Scientist: I have a nanobody design against the archaeal addiction module toxin RelE.

The target sequence is: MVEIKSIVTTDSFRADVKKIRDKSLKERLQKQIEKVAENPNFGRPLRYDLRGEWSVRVKPYRLIYKVEGDKLILLRFEHRKEAYEG

The starting nanobody is: EVQLVESGGGLVQPGGSLRLSCAASGFDPFLYEMSWVRQAPGKGLEWVATINILLGRADYVDSVKGRFTISRDNAKKSLYLQMNSLRAEDTAVYYCAAAELTERPPRGYFDYRGQGTLVTVSS

A model of the two together, with the target as the first chain:
Amino acid sequence: MVEIKSIVTTDSFRADVKKIRDKSLKERLQKQIEKVAENPNFGRPLRYDLRGEWSVRVKPYRLIYKVEGDKLILLRFEHRKEAYEG
Amino acid sequence: EVQLVESGGGLVQPGGSLRLSCAASGFDPFLYEMSWVRQAPGKGLEWVATINILLGRADYVDSVKGRFTISRDNAKKSLYLQMNSLRAEDTAVYYCAAAELTERPPRGYFDYRGQGTLVTVSS
Repeated sequence: MVEIKSIVTTDSFRADVKKIRDKSLKERLQKQIEKVAENPNFGRPLRYDLRGEWSVRVKPYRLIYKVEGDKLILLRFEHRKEAYEG
Repeated sequence: EVQLVESGGGLVQPGGSLRLSCAASGFDPFLYEMSWVRQAPGKGLEWVATINILLGRADYVDSVKGRFTISRDNAKKSLYLQMNSLRAEDTAVYYCAAAELTERPPRGYFDYRGQGTLVTVSS
């Protein structure tokens, strides 16, 4: 199990989060980030393209992240379209 | 708009203790990390401690390890620095600071810094 020692955000993630007006959504996102940091395997891998990206759901959105060494990288926070079998 | 206000500084004897507080507002913890930095008279800024609010993980400059503890209280939106076994060389203005959690190298300045609180360690 890899122990996460730092969290880094991308420009895309920061832009996505700036759109959030809902305090409850921000709190749920924060809690999910905490869970991922404790166990990066908590989410689901986006394995098909082998880029090492993972996701966790923060309904109706999902957090896209990856791990490099002991660093957790928050990549995007995007709306999940349920009509597309994702 | 991030705002940082420090308090708790004062005069203390060597070997004594102080607890500094930083009231923080206007930011999301998953975008920033928080630090204490200090400036001794006539010297530049020295990094003291950093906490990742989400990880609860702290890191310290070697000279304060085992004596200082950085912590947070989410309910009060506050950051703390517990300083024990104080020494004369700890005399400084202490600042609470915030920096974005970015992939870029350090920038030389924090994105935000408070006004500071003076700690004097003297007999």

How does it sit on the target?

Colleague: All the structures and outcomes here are computed predictions, not measurements. Numbering is sequential along each chain, without an antibody scheme.

CDR1 lies against the target's helices. Its Asp28 forms a salt bridge with target Lys26, its Phe30 nestles among target Phe13, Val17, Leu29, Gln30 and Ile33, and its Leu31 meets target Phe13, Arg14 and Val17.

In CDR2, Leu54 touches target Ile7, Gln30 and Ile33, while Leu55 covers target Ile4 through Ile7. Binder Arg57 lies against target Glu3 and Lys5, pairing with the glutamate and hydrogen bonding to the target's Ile4 backbone. In CDR3, Leu101 rests on target Ile7 and hydrogen bonds through its backbone to target Thr9, on a strand.

Scientist: True or false: P29E, R57K and E100A together change predicted binding very little.

Colleague: False; predicted binding improves greatly, and this mutant becomes the parent sequence. Binder Lys57 keeps the salt bridge to target Glu3 but gives up arginine's other contacts. Binder position 29 loses a glancing touch on target Gln30, and position 100 still only grazes target Arg14. These contacts don't explain the gain, and no single mutation can be credited.

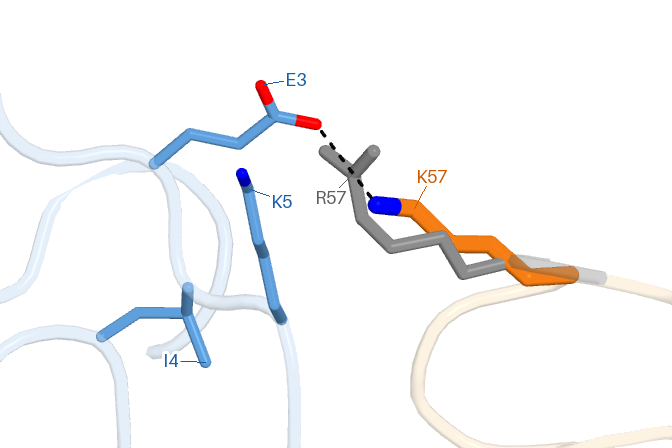
R57K, with the old side chain gray, the new one orange, and target Glu3, Ile4 and Lys5 blue. Dashes in these pictures mark polar contacts in a single prediction; a bond that most other predictions lack is treated as absent in the text.

Scientist: Do I53M, L54W and T102S strengthen the binder's hold?

Colleague: No, predicted binding gets much weaker. Binder Trp54 keeps leucine's contacts with target Ile7 and Ile33 and adds Gln30 and Glu34, but binder Leu55 loses target Ile7. The other mutated positions remain marginal. The bulky ring may displace its neighbor, though that isn't isolated.

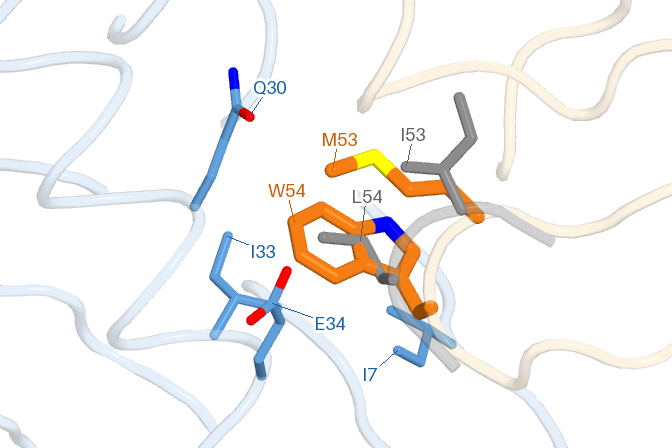
L54W and I53M beside target Ile7, Gln30, Ile33 and Glu34.

Scientist: Is the mutant with D28S and L31G predicted to bind more strongly?

Colleague: No, it is predicted to bind far more weakly. Binder Ser28 touches target Val17 but loses the salt bridge to Lys26, and binder Gly31 only skims the surface leucine covered. Binder Glu29 takes over that bridge and Phe30 picks up target Phe13 and Val17, which apparently doesn't compensate. Glycine may also loosen the loop.

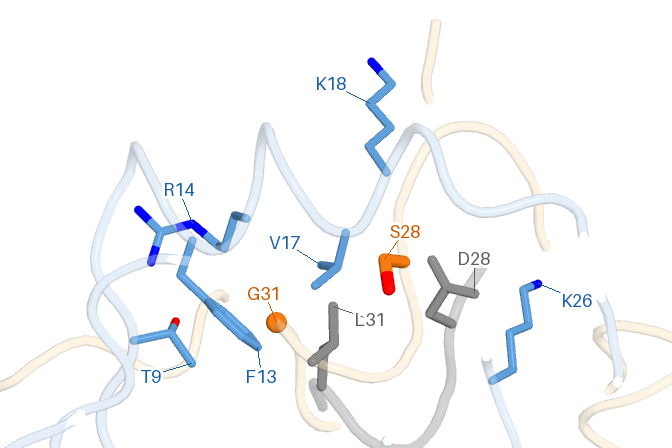
L31G and D28S with target Phe13, Arg14, Val17 and Lys26.

Scientist: Do F30T and E103Y weaken or strengthen the association?

Colleague: They weaken it sharply in the prediction, leaving no reliable bound arrangement. In the parent sequence, Phe30 sits against target Leu29, Gln30 and Ile33, and binder Glu103 against target Val8. Threonine is plausibly too small and polar to replace the ring, but the tyrosine could also contribute.

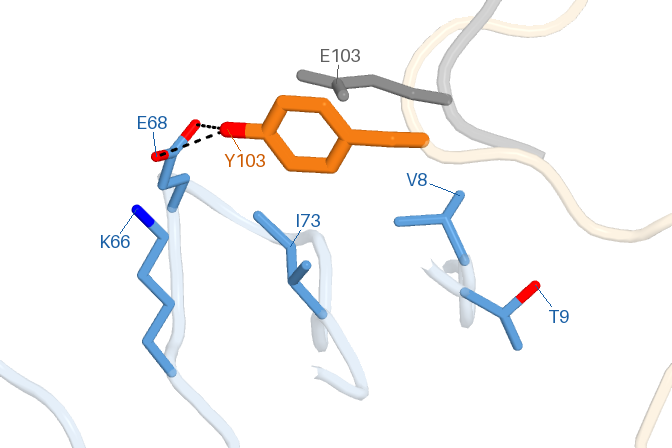
E103Y near target Val8, Thr9, Lys66, Glu68 and Ile73.

Scientist: Could D28G and L54N give a tighter hold?

Colleague: No, the modelled hold is much looser, and the binder can't be placed with confidence. The mutations remove the charge that pairs with target Lys26 and put a polar amide where leucine meets target Ile7 and Ile33. Either could be costly.

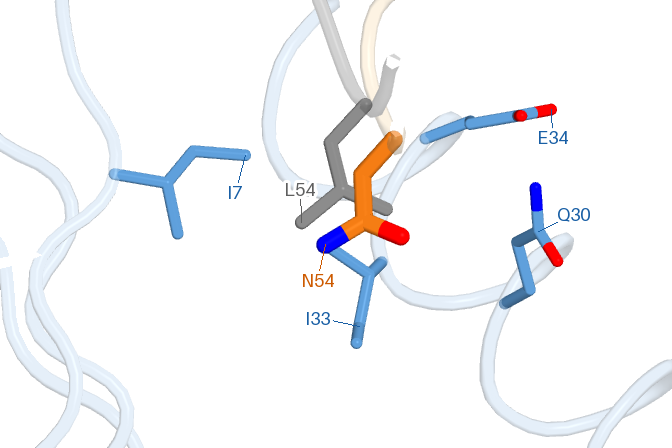
L54N with target Ile7, Gln30, Ile33 and Glu34.

Scientist: Is the mutant with E103D and R104N worth synthesizing for tighter binding?

Colleague: Likely yes; it is predicted to bind better and becomes the parent sequence. Binder Asp103 stays against target Val8 and gains a salt bridge to Lys71, perhaps because the shorter side chain positions its charge better. Binder position 104 has no lasting contact before or after, though it could act indirectly. Elsewhere, binder Asp28, Leu31 and Tyr32 gain target Val17, Thr9 and Arg14 respectively, while binder Phe30 loses target Ile33.

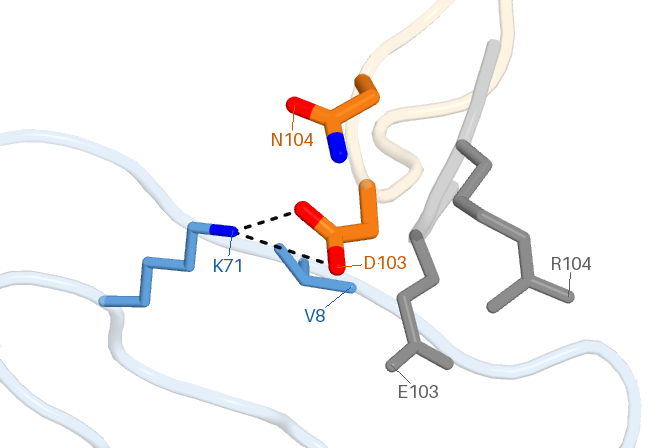
E103D and R104N with target Val8 and Lys71.

Scientist: True or false: F30M with T102W makes little difference relative to the parent sequence.

Colleague: False; computed binding deteriorates badly, with no trustworthy complex. Methionine replaces the flat ring lying on target Leu29 and Gln30, and tryptophan adds bulk where threonine only brushes target Val8, Thr9 and Arg14. Poorer fit and crowding are both possible.

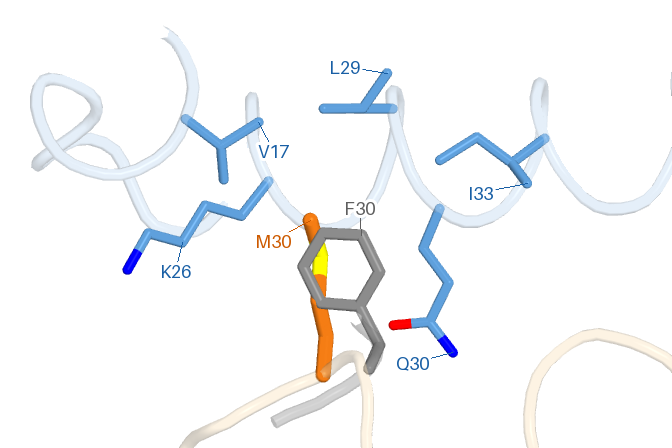
F30M among target Val17, Lys26, Leu29, Gln30 and Ile33.

Scientist: Do D28Q and L101T strengthen the grip on the target?

Colleague: No, predicted binding gets far weaker. Binder Gln28 still touches target Lys26, but without the salt bridge or the Val17 contact. Binder Thr101 keeps the backbone bonds to target Thr9 and adds hydrogen bonding there, yet leaves target Ile7. Binder Phe30 regains target Ile33, while binder Leu31, Tyr32 and Asp103 lose their packing against target Thr9, Arg14 and Val8 respectively. Extra hydrogen bonding seems a poor trade for all that.

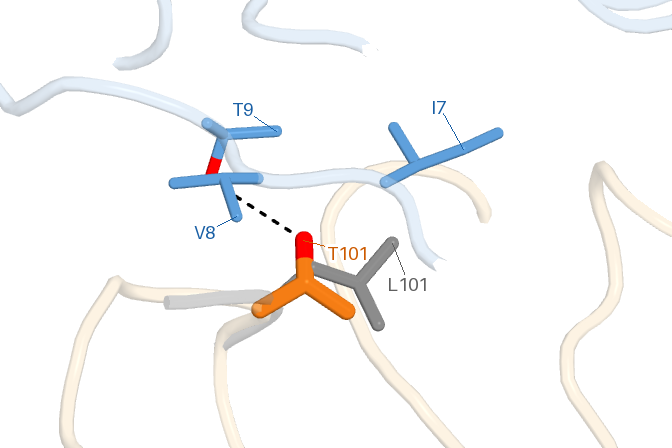
L101T beside target Ile7, Val8 and Thr9.

Scientist: Is the combination of F30T, Y32L and L55E predicted to bind more strongly?

Colleague: No, far more weakly, and the predicted placement is uncertain. In the parent sequence, Phe30 meets target Leu29 and Gln30, Tyr32 meets target Arg14, and Leu55 meets target Ser6 and Ile7. Removing aromatic rings while bringing a charge beside an isoleucine probably undermines nonpolar packing.

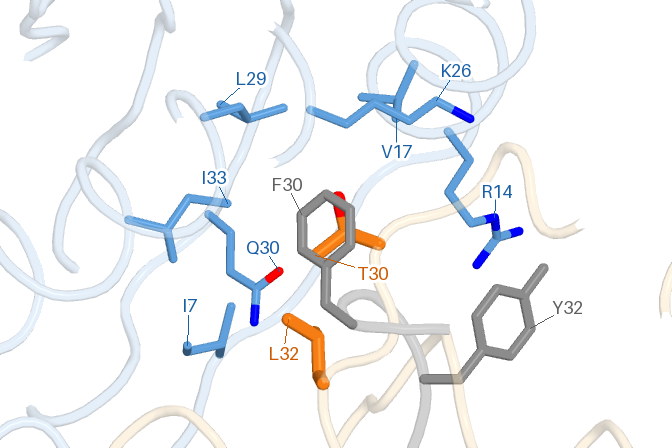
F30T and Y32L with target Arg14, Val17, Leu29, Gln30 and Ile33.

Scientist: Do L54D, K57V and D103K weaken or strengthen the association?

Colleague: They are expected to weaken it greatly, and no dependable docking emerges. Binder Asp54 would bring charge to target Ile7 and Ile33, while binder Lys103 would turn attraction to target Lys71 into likely repulsion. Binder Lys57 has no stable contact in this parent sequence, so its replacement is harder to judge.

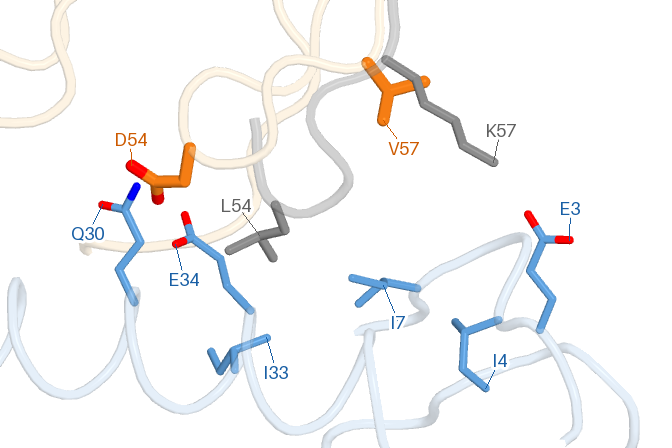
L54D and K57V, overlaid on the parent sequence's pose, with target Glu3, Ile4, Ile7 and Ile33.

Scientist: Could L101F and N104D tighten the hold?

Colleague: No, the predicted hold stays similar, so neither is carried forward. Like leucine, binder Phe101 rests on target Ile7 and keeps the backbone bonds to Thr9. Binder position 104 still makes no persistent contact. The ring apparently does the same nonpolar job as leucine.

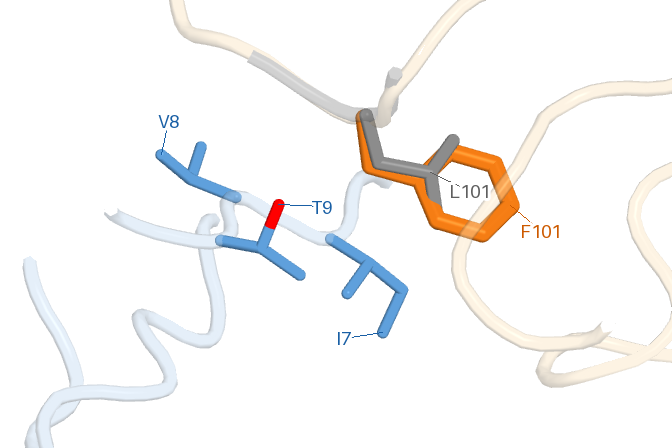
L101F beside target Ile7, Val8 and Thr9.

Scientist: If I want tighter binding, is the mutant with L55Y and L101I worth making?

Colleague: No, it is predicted to bind much worse, without a convincing bound position. Both original leucines lean on target Ile7. Tyrosine is larger, and isoleucine branches next to the backbone that bonds to target Thr9, so either shape might fit poorly.

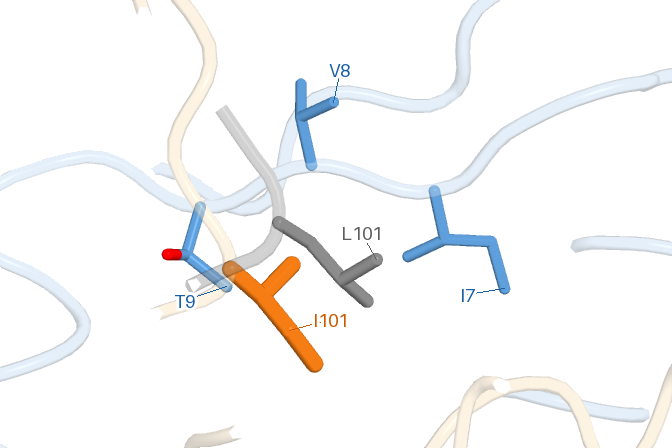
L101I with target Ile7, Val8 and Thr9.

Scientist: True or false: I53H and L54K leave binding nearly unchanged.

Colleague: False; predicted binding falls steeply, and the complex is poorly defined. Binder Ile53 only grazes target Gln30 and Glu34, whereas binder Leu54 presses against target Ile7 and Ile33. Lysine's charge on that nonpolar patch is the likelier cause, though histidine isn't excluded.

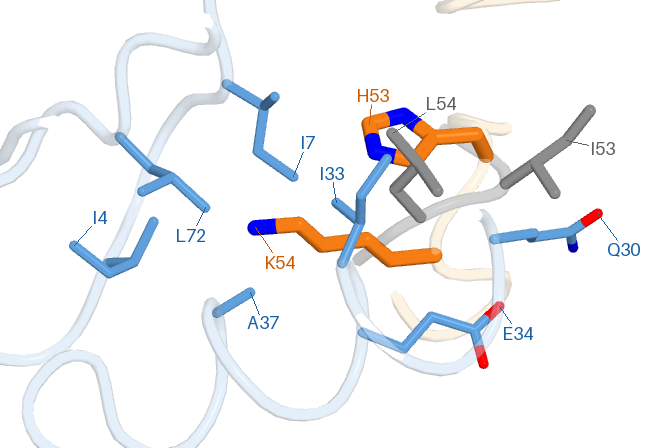
L54K and I53H, overlaid on the parent sequence's pose, with target Ile7, Gln30, Ile33 and Glu34.

Scientist: Do L55D, L101I and T102A strengthen binding?

Colleague: No, modelled binding gets much weaker, with no clear placement. Aspartate puts a short, charged side chain where leucine covers target Ser6 and Ile7, while binder Thr102 has only faint contacts to lose. Both mutants carrying L101I fare badly, but both also replace binder Leu55, so those effects can't be separated.

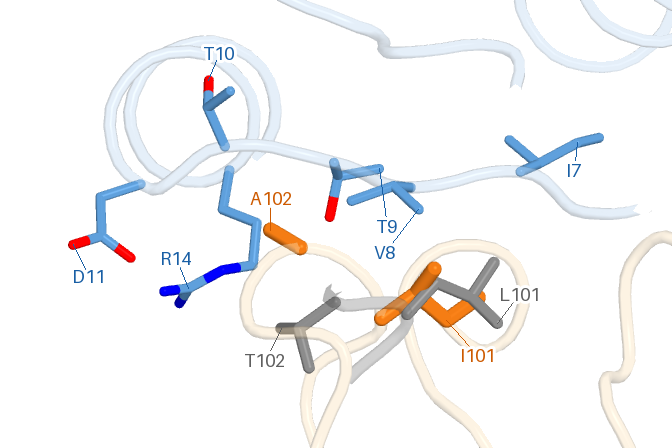
L101I and T102A near target Ile7, Val8, Thr9 and Arg14.

Scientist: Is the mutant with D28L, I53H and L54R predicted to bind more strongly?

Colleague: No, the prediction is far weaker binding and an unreliable orientation. Binder Leu28 can't form aspartate's salt bridge with target Lys26, and binder Arg54 would bring bulk and charge to target Ile7 and Ile33. Both plausibly matter more than the change at peripheral position 53.

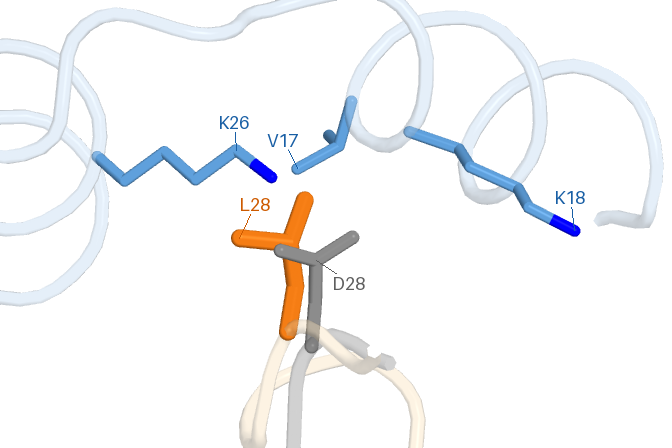
D28L, overlaid on the parent sequence's pose, with target Val17, Lys18 and Lys26.

Scientist: Do R107P and G108L weaken or strengthen the association?

Colleague: They are predicted to strengthen it, and this mutant becomes the parent sequence. Neither CDR3 position has a lasting target contact before or after, so contacts don't explain the gain. Adding proline and removing glycine might stiffen the loop in a useful shape, but that is conjecture.

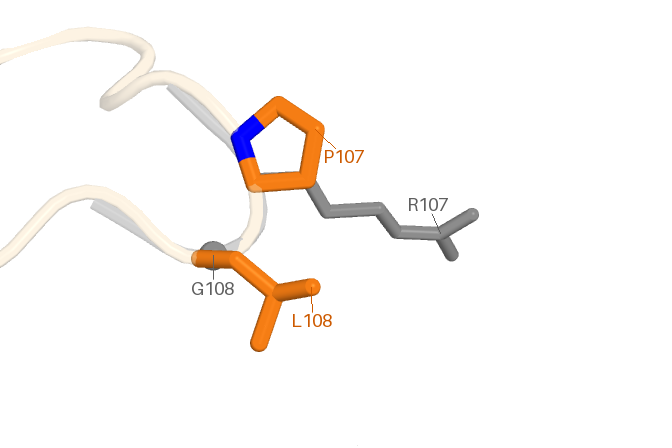
R107P and G108L, with no target residue near enough to draw.

Scientist: Which design comes out best overall?

Colleague: The one carrying P29E, R57K, E100A, E103D, R104N, R107P and G108L. It is predicted to bind far better than the start, with a confidently modelled interface.

Its sequence is: EVQLVESGGGLVQPGGSLRLSCAASGFDEFLYEMSWVRQAPGKGLEWVATINILLGKADYVDSVKGRFTISRDNAKKSLYLQMNSLRAEDTAVYYCAAAALTDNPPPLYFDYRGQGTLVTVSS

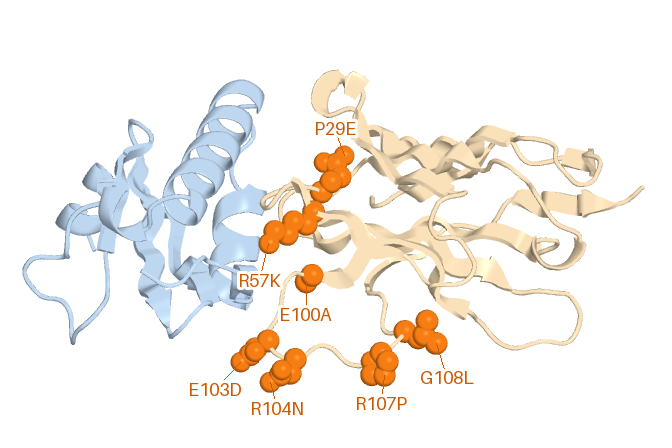
The whole final complex, with the target pale blue, the binder pale orange, and side chains that differ from the start as orange spheres.

Scientist: So what does this target want from a binder?

Colleague: The predictions favor a nonpolar core spanning its helices and strand. That means binder Phe30 against target Leu29, Gln30 and Ile33, binder Leu31 against target Thr9, Phe13, Arg14 and Val17, and binder Leu54 and Leu55 around target Ile7. Binder position 101 suits leucine or phenylalanine, covering that same isoleucine while its backbone bonds to target Thr9.

Around the core, they favor complementary charges: binder Asp28 with target Lys26, binder Asp103 with target Lys71 and, less consistently, binder Lys57 with target Glu3.

They disfavor polar, charged or much larger residues at binder positions 54 and 55, smaller ones at 30 and 31, and losing the acid at 28. Since the mutations come in groups, each preference is an inference. The predicted gains come from keeping the core intact while changing the rim and the CDR3 residues away from the target.